The binder covered a patch of a PerC family transcriptional regulator from Citrobacter, where a helical face adjoins strands and a short loop. Arginines, small polar residues and exposed hydrophobic side chains share this surface.

Target sequence: MSLLREIQEFITKNPGVASGAIAEVFASYPRMAVISTTGKLRQHGRVAFHRSGTVYRHFGSHDDLSAFLASAESAVTQPGYVGSGEPKVVRELVRKAQSLESKGLYQRAATIWLEAFRESWVCSEREEFLRCRARCLRRSKKVHMTEEGWFLAGNYVGPND

Starting binder, a 63-residue minibinder: SDEYKNMKFKSKQEMMDFLLDFLQDRGISGKYSEEKFLRKLDKLYKKQERNGSVNVLDFIYND

A model of the two together, with the target as the first chain:
């Protein structure tokens, strides 16, 4: 399958993906070649795009672009953290969230999962990160209840049962 | 618009990615070999380091 088709398929599955994130996903190719090929998709009308500041974001269709613009009001107006979709940054956030989960710090882990979601433009990653956040929020409530119950009962619970 | 005259990039890679898209969007990317592009990119980024911001149109109209 040609690089052109591979990039187009990736964009379709990951609405709003930035050029830099595409280049990181297709890192087996020269960065300039990946970004130039993405530009050809724009020129040929094969993908829609939206530029905000220094970042070009891509969409498989005008419907996807319209949905993004309708849902992005708070992201566009927020003075703050707007991710470039850089995979290295996403991986670091995932590691941090997983580390916090292993320590039982579920509310803090949920915050980091939301940051990973905001940073990533890969559709499957974004959905997974929101699921991870929801899991952490549920576990945070359970840990609060269990922690008080265990200590107030006065019993030592066997560590390996 | 006038937004191009006073831009600020967080890194040289961010500037590179933007310029590749910018030139392609204008249909002029073919005017630049890889060597020429990278040389002009380096020059433009150094100008940002000195001045705090940069006019990206300088890439097109200045040597």
């Amino acid at each position: 399958m040609s690089l052109l088709r591979e990039i187009q398929e990736f964009i379709t599955k990951n609405p709003g993906v930035a050029s830099g994130a595409i280049a990181e996903v297709f890192a087996s190719y020269p960065r300039m070649a990946v970004i130039s090929t993405t530009g050809k998709l724009r020129q040929h009308g094969r993908v829609a795009f939206h530029r905000s500041g220094t970042v070009y974001r891509h969409f498989g269709s005008h419907d996807d672009l319209s949905a993004f613009l309708a849902s992005a009001e708070s992201a566009v107006t927020q003075p703050g953290y707007v991710g470039s979709g850089e995979p290295k940054v996403v991986r670091e956030l995932v590691r941090k969230a997983q580390s916090l989960e292993s320590k039982g710090l579920y509310q803090r882990a949920a915050t980091i999962w939301l940051e990973a979601f905001r940073e990533s433009w890969v559709c499957s990653e974004r959905e997974e990160f929101l699921r991870c956040r929801a899991r952490c929020l549920r576990r945070s409530k359970k840990v609060h209840m269990t922690e008080e119950g265990w200590f107030l009962a006065g019993n030592y619970v066997g560590p390996n049962d | 618009s006038d937004e191009y005259k006073n831009m600020k990039f967080k890194s040289k890679q961010e500037m590179m990615d933007f310029l590749l898209d910018f030139l392609q969007d204008r249909g002029i990317s073919g005017k630049y070999s890889e060597e020429k592009f990278l040389r002009k990119l380096d020059k433009l980024y150094k100008k940002q380091e000195r001045n705090g911001s940069v006019n990206v149109l300088d890439f097109i109209y200045n040597d």

All structures and outcomes here were computed with a structural model, so the effects are plausible predictions that no measurement has verified. Each candidate carried one change and was compared with the template, meaning the best design up to that point.

## Candidate 1: p.Lys8Leu

Lys8, in the binder's N-terminal loop, only grazed target Thr54. With leucine in its place, predicted binding was essentially unchanged, and the starting design remained the template. Leu8 made the same marginal contact, probably too slight for the side chain's character to matter.

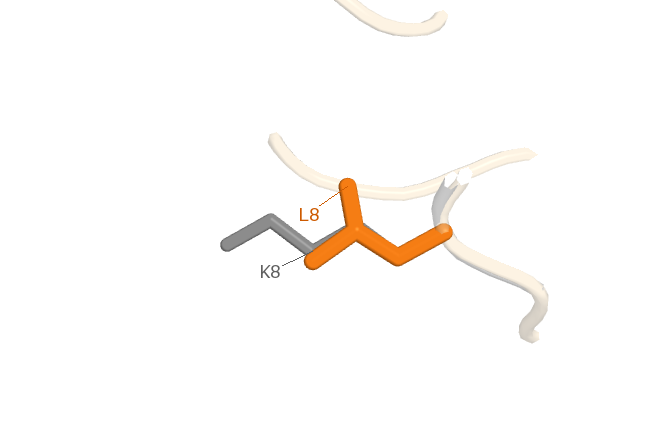
The p.Lys8Leu change has no target residue near enough to draw; close-ups show the old side chain in gray, the new in orange and target residues in blue. The close-ups each come from a single predicted structure, whose polar contacts are dashed; the text counts only contacts that most of the models share.

## Candidate 2: p.Phe9Trp

The next loop residue, Phe9, rested against target Thr54. Tryptophan there was about equal by the score and was not adopted. Trp9 kept the contact and added a hydrogen bond to the Thr54 backbone, while binder Phe18 gained contact with target Arg51. These extra contacts brought no evident net benefit.

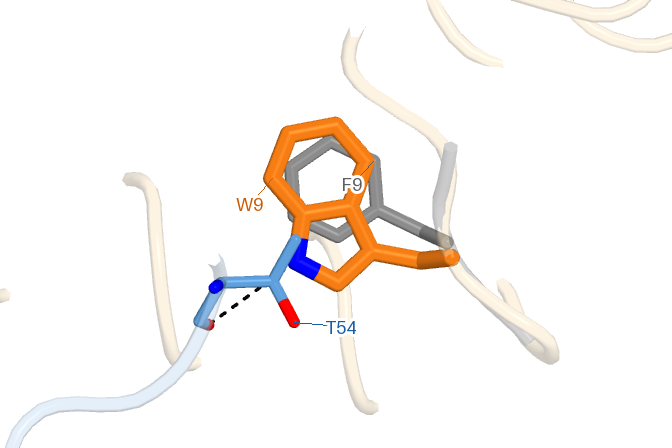
The p.Phe9Trp change is shown with target Thr54.

## Candidate 3: p.Asp21Ser

Asp21, in the binder's first helix, formed a salt bridge with target Arg42, hydrogen-bonded to Ser19 and lay against Tyr56. The change to serine was predicted to destabilize the complex severely and was discarded. The model could no longer place the binder reliably. Serine is shorter and uncharged, so it presumably could not replace a carboxylate serving both an arginine and a hydroxyl group.

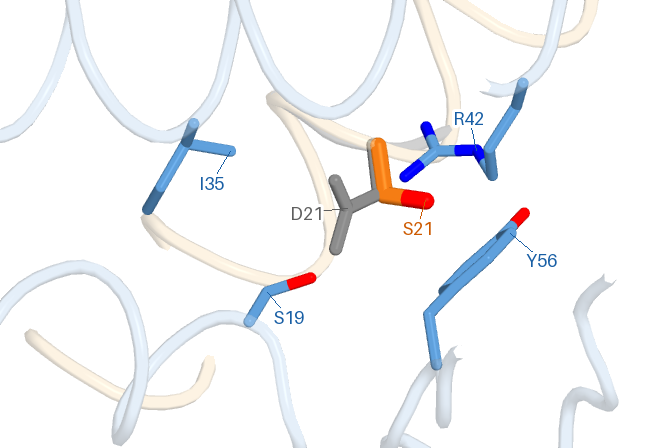
The p.Asp21Ser change is shown with target Ser19, Ile35, Arg42 and Tyr56.

## Candidate 4: p.Glu34Ala

In the binder's second helix, Glu34 leaned on target Met32. The alanine candidate was far inferior by the score, so the template stayed. No dependable binding arrangement emerged. One packing contact hardly explains so large an effect; the glutamate may also have supported the binder's own structure.

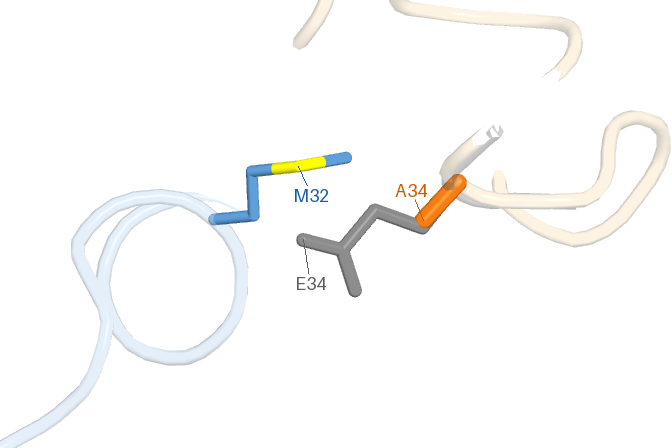
The p.Glu34Ala change is shown with target Met32.

## Candidate 5: p.Gln13Tyr

Gln13, early in the binder's first helix, lay against target Arg31. Predicted binding was reduced with tyrosine, and the change was dropped. Tyr13 still met Arg31 and also reached Pro159, near the target's C-terminus. The contacts gave no clear reason for the loss, though a rigid ring may fit here less well than a flexible amide.

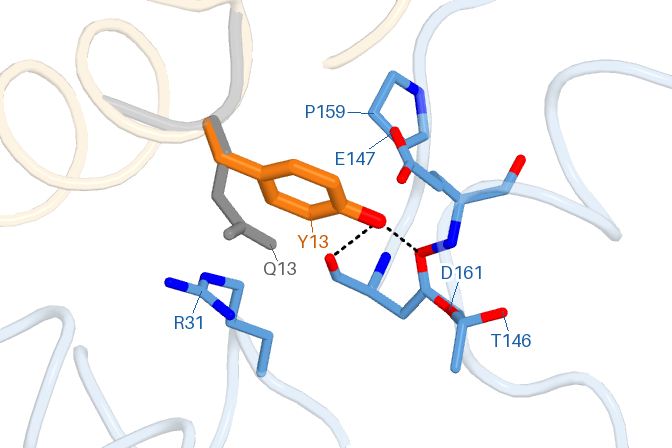
The p.Gln13Tyr change is shown with target Arg31, Thr146, Glu147, Pro159 and Asp161.

## Candidate 6: p.Leu20Ala

From the binder's first helix, Leu20 contacted two hydrophobic target residues, Met32 and Ile35. Trimming it to alanine was expected to reduce affinity, and leucine was retained. Ala20 reached only Ile35, the binder shifted on the target, and binder Glu34 also lost touch with Met32. A methyl group was probably too small to cover this nonpolar patch.

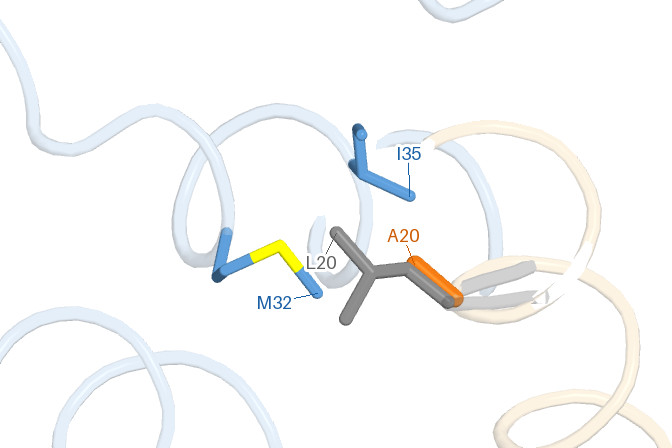
The p.Leu20Ala change is shown with target Met32 and Ile35.

## Candidate 7: p.Phe37Val

Phe37, in the binder's second helix, also sat against target Met32. The valine candidate was superior by the score and became the template. Val37 preserved the Met32 contact. Elsewhere, binder Gln24 gained packing and a hydrogen bond with target Ser36, while binder Tyr4 parted from target Arg51. The smaller hydrophobic side chain may have let the first helix settle more favorably against the target.

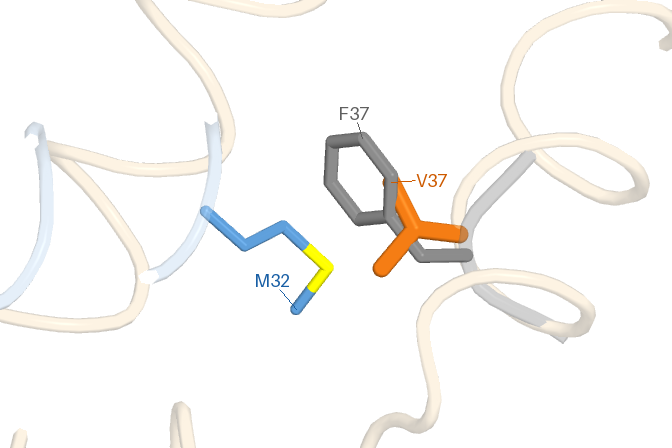
The p.Phe37Val change is shown with target Met32.

## Candidate 8: p.Leu20Met

In the new template, binder Leu20 still spanned target Met32 and Ile35. Methionine in this position was predicted to destabilize the complex and was not kept. Met20 touched both residues, and binder Met16 picked up a contact with Met32, so missing contacts did not account for the result. Leucine's branched shape may fit better than a longer, more flexible chain.

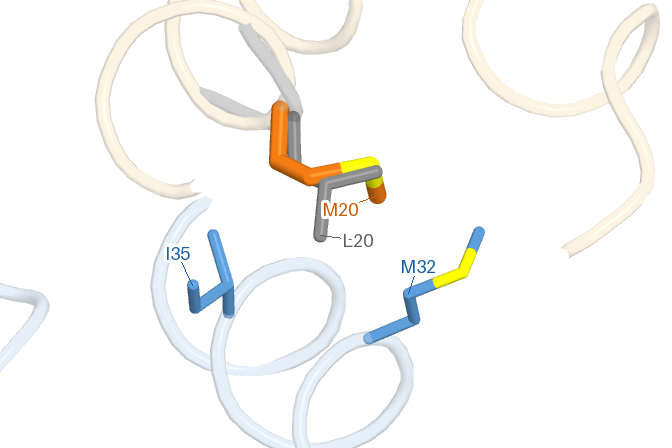
The p.Leu20Met change is shown with target Met32 and Ile35.

## Candidate 9: p.Ser29Leu

Ser29, in the loop between the binder's first two helices, had no consistent contact with the target. With leucine, predicted binding was improved, and the template now carried p.Ser29Leu/p.Phe37Val. Leu29 nestled against target Met32 and Ser36. It likely extended the nonpolar cover that binder Leu20 and Val37 already gave Met32, putting an idle position to use.

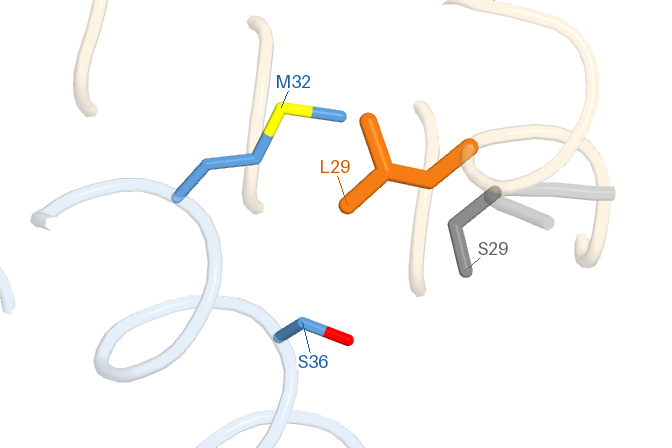
The p.Ser29Leu change is shown with target Met32 and Ser36.

## Candidate 10: p.Asn6Gly

Asn6, in the binder's N-terminal loop, made no lasting contact with the target. Glycine left the expected affinity about where it was, and the template stood. Gly6 was equally uninvolved, and any added backbone flexibility apparently mattered little.

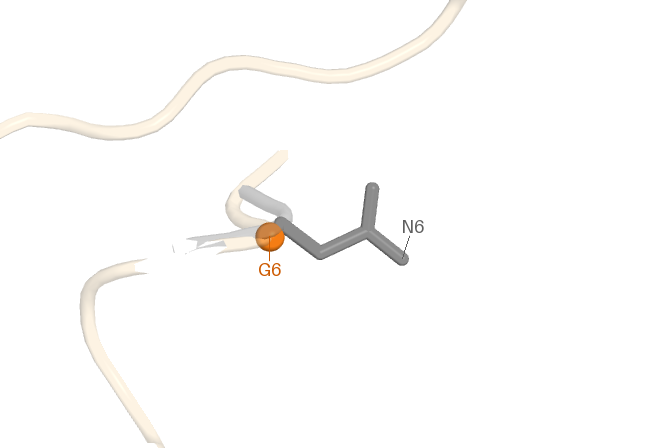
The p.Asn6Gly change is shown, with no target residue near enough to draw.

## Candidate 11: p.Lys47Glu

Lys47 belonged to the binder's second helix and did not steadily engage the target. Reversing its charge left predicted binding practically unchanged, so lysine stayed. Glu47 found no partner either, suggesting that negative charge away from the interface offered little, despite the target's arginines.

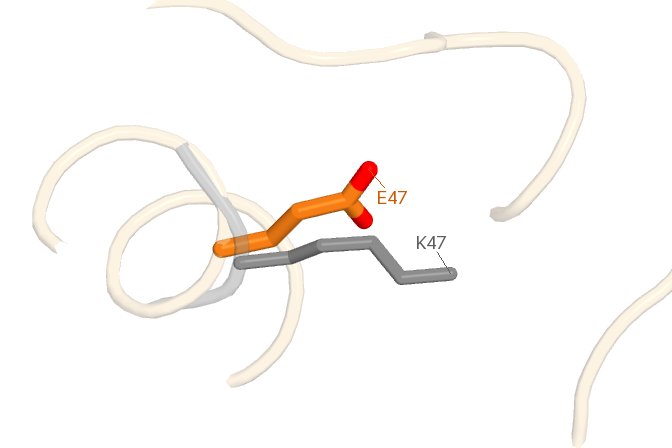
The p.Lys47Glu change is shown, with no target residue close enough to appear.

## Candidate 12: p.Asp21Phe

Binder Asp21 still linked target Ser19, Arg42 and Tyr56. Phenylalanine was expected to reduce affinity sharply and was rejected. As with serine, the model found no trustworthy placement for the binder. A small polar residue and a large nonpolar one had both fared badly, which pointed to the missing carboxylate as the likely common cause.

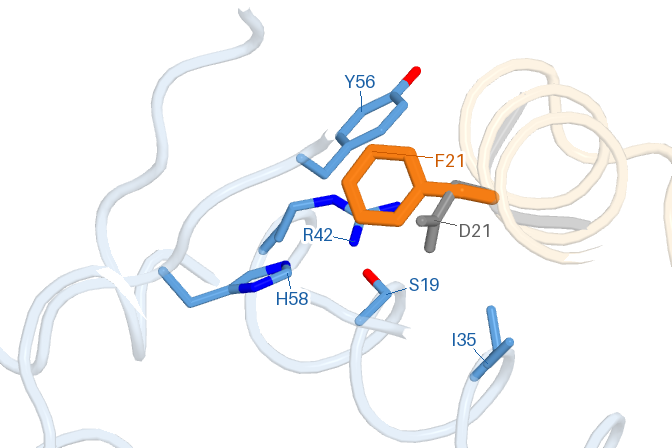
The p.Asp21Phe change is shown with target Ser19, Ile35, Arg42, Tyr56 and His58.

## Candidate 13: p.Phe9Tyr

Binder Phe9, in the N-terminal loop, continued to rest on target Thr54. By the score, the tyrosine candidate was inferior, and the template was left alone. Tyr9 kept the contact without gaining a hydrogen bond to the target. Size alone seemed an unlikely cause, since the larger tryptophan had been tolerated in the starting design. An unpartnered hydroxyl was one possible explanation.

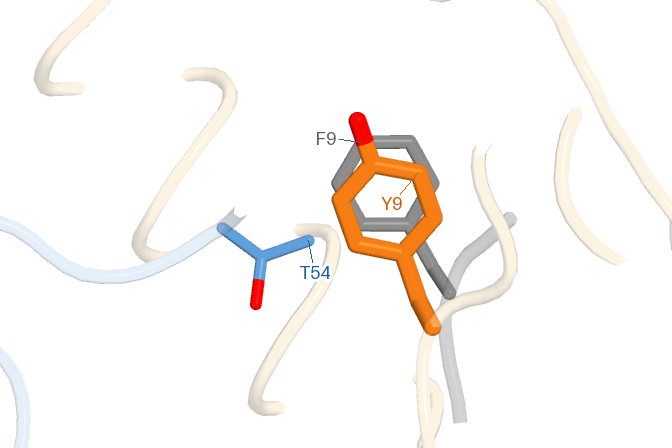
The p.Phe9Tyr change is shown with target Thr54.

## Candidate 14: p.Gln13Tyr

This change was tried again, now in the p.Ser29Leu/p.Phe37Val template, where binder Gln13 still touched target Arg31. Predicted binding was again reduced, and glutamine stayed. Tyr13 held on to Arg31, but binder Gln24 lost a hydrogen bond to target Gln43. The same outcome in two backgrounds suggested that the ring itself was poorly suited to this position.

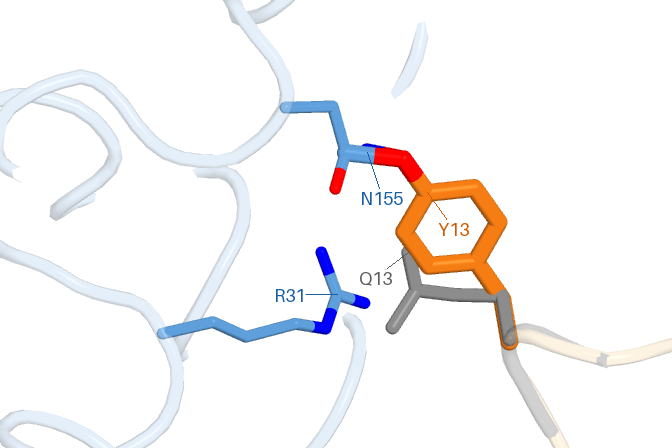
The p.Gln13Tyr change is shown with target Arg31 and Asn155.

## Candidate 15: p.Asp25Gln

One helical turn beyond binder Asp21, Asp25 now formed a salt bridge with target Arg42, and both touched and hydrogen-bonded to Tyr56. Glutamine was predicted to destabilize the complex and was set aside. Gln25 contacted both residues and hydrogen-bonded to Arg42, but the salt bridge and the bond to Tyr56 were gone. A neutral amide was probably a poorer partner for this arginine than a carboxylate.

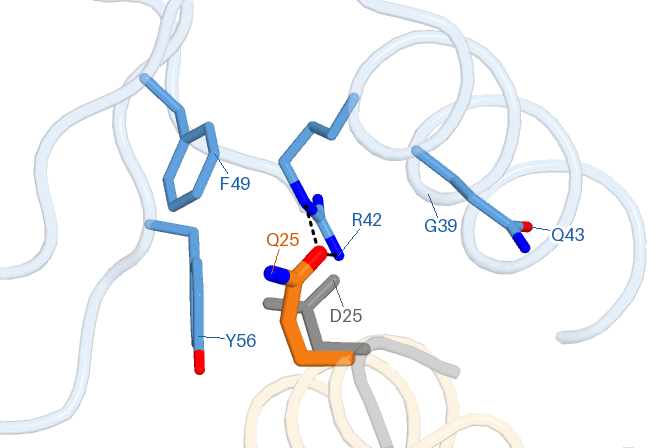
The p.Asp25Gln change is shown with target Gly39, Arg42, Gln43, Phe49 and Tyr56.

## Candidate 16: p.Asp17Leu

Asp17, in the binder's first helix, made a salt bridge with target Arg31 and lay against Ile35. Predicted binding was greatly reduced with leucine, which was not carried forward. Leu17 touched target Gly20 instead. Binder Met16 and Leu20 gained contact with Arg31, but binder Gln13 left it, Asp21 lost its packing against target Arg42, and Gln24 lost a hydrogen bond to target Gln43. Removing the salt bridge seemingly unsettled contacts all along the helix.

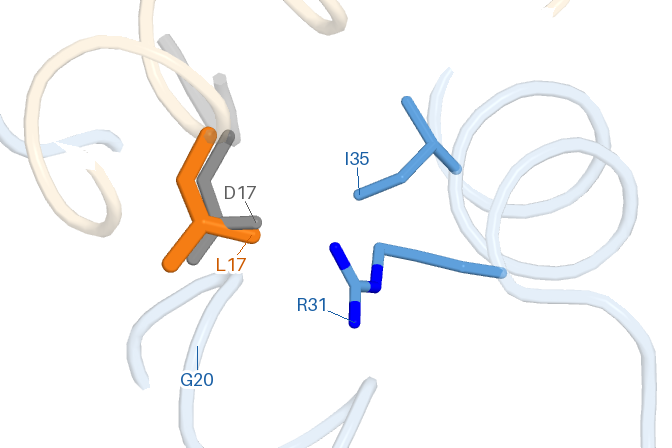
The p.Asp17Leu change is shown with target Gly20, Arg31 and Ile35.

## Candidate 17: p.Glu3Asp

Near the binder's N-terminus, Glu3 formed a salt bridge with Arg51 on a target strand. The aspartate candidate was comparable by the score and did not displace the template. Asp3 maintained the bridge, presumably because the loop could accommodate a shorter acid.

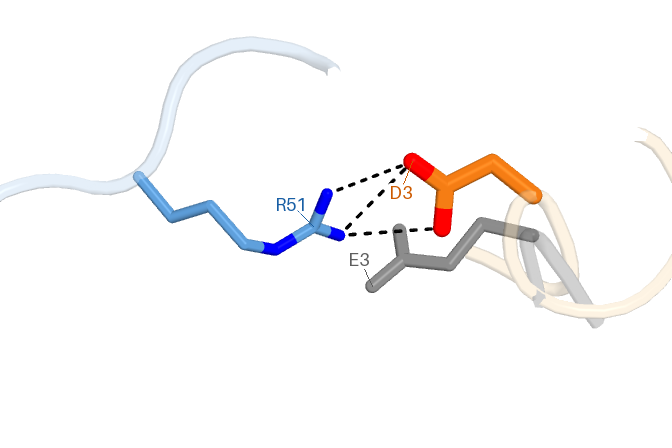
The p.Glu3Asp change is shown with target Arg51.

## Candidate 18: p.Leu20Tyr

Here the binder's Leu20, still seated on target Met32 and Ile35, became tyrosine. The change was expected to reduce affinity substantially and was discarded. Tyr20 retained both contacts, but binder Gln13 separated from target Arg31, Asp17 separated from target Ile35, and Gln24 lost its hydrogen bond to target Ser36. The bulky ring probably kept the helix from seating closely.

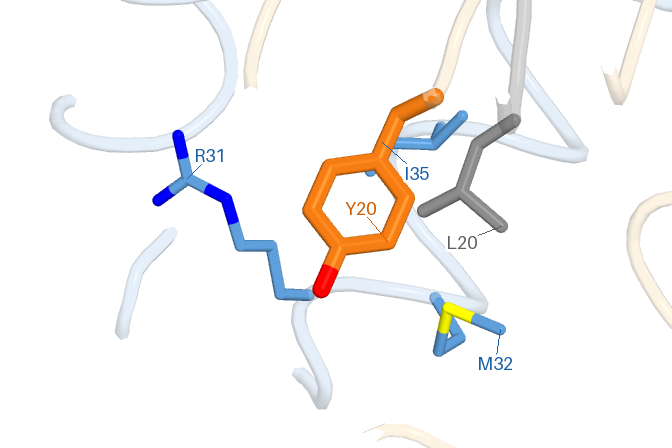
The p.Leu20Tyr change is shown with target Arg31, Met32 and Ile35.

## What the predictions favored

The best design overall was candidate 9, carrying p.Ser29Leu/p.Phe37Val. It was superior to the starting binder by the score, and its interface was modelled with confidence.

Final binder sequence: SDEYKNMKFKSKQEMMDFLLDFLQDRGILGKYSEEKVLRKLDKLYKKQERNGSVNVLDFIYND

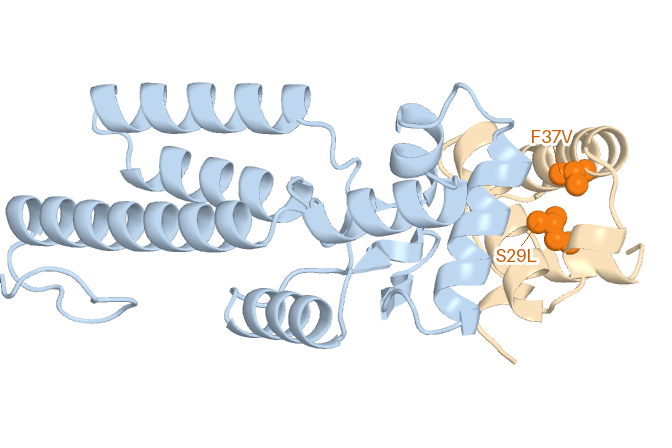
The whole final complex is shown with the target in pale blue, the binder in pale orange and the side chains that differ from the start as orange spheres.

The predictions favored a row of acids along the binder's first helix: Asp17 for target Arg31, and Asp21 and Asp25 for target Arg42 and Tyr56, with Asp21 also bonding to Ser19. Every replacement of these acids reduced predicted binding, most severely at positions 17 and 21. Binder Gln24 and Phe18 added contacts but were never varied.

Around target Met32 and Ile35, the model preferred well-fitted aliphatic side chains. Leucine at binder position 20 outperformed smaller, more flexible and bulkier alternatives. Leucine at 29 and valine at 37 each improved predicted binding, and both touched Met32.

Binder positions 6, 8 and 47 were indifferent to the changes tried, and position 3 accepted either acid opposite target Arg51. The predictions argued against tyrosine at binder positions 9, 13 and 20, against alanine in place of Glu34, and against giving up any of the aspartates that faced the target's arginines.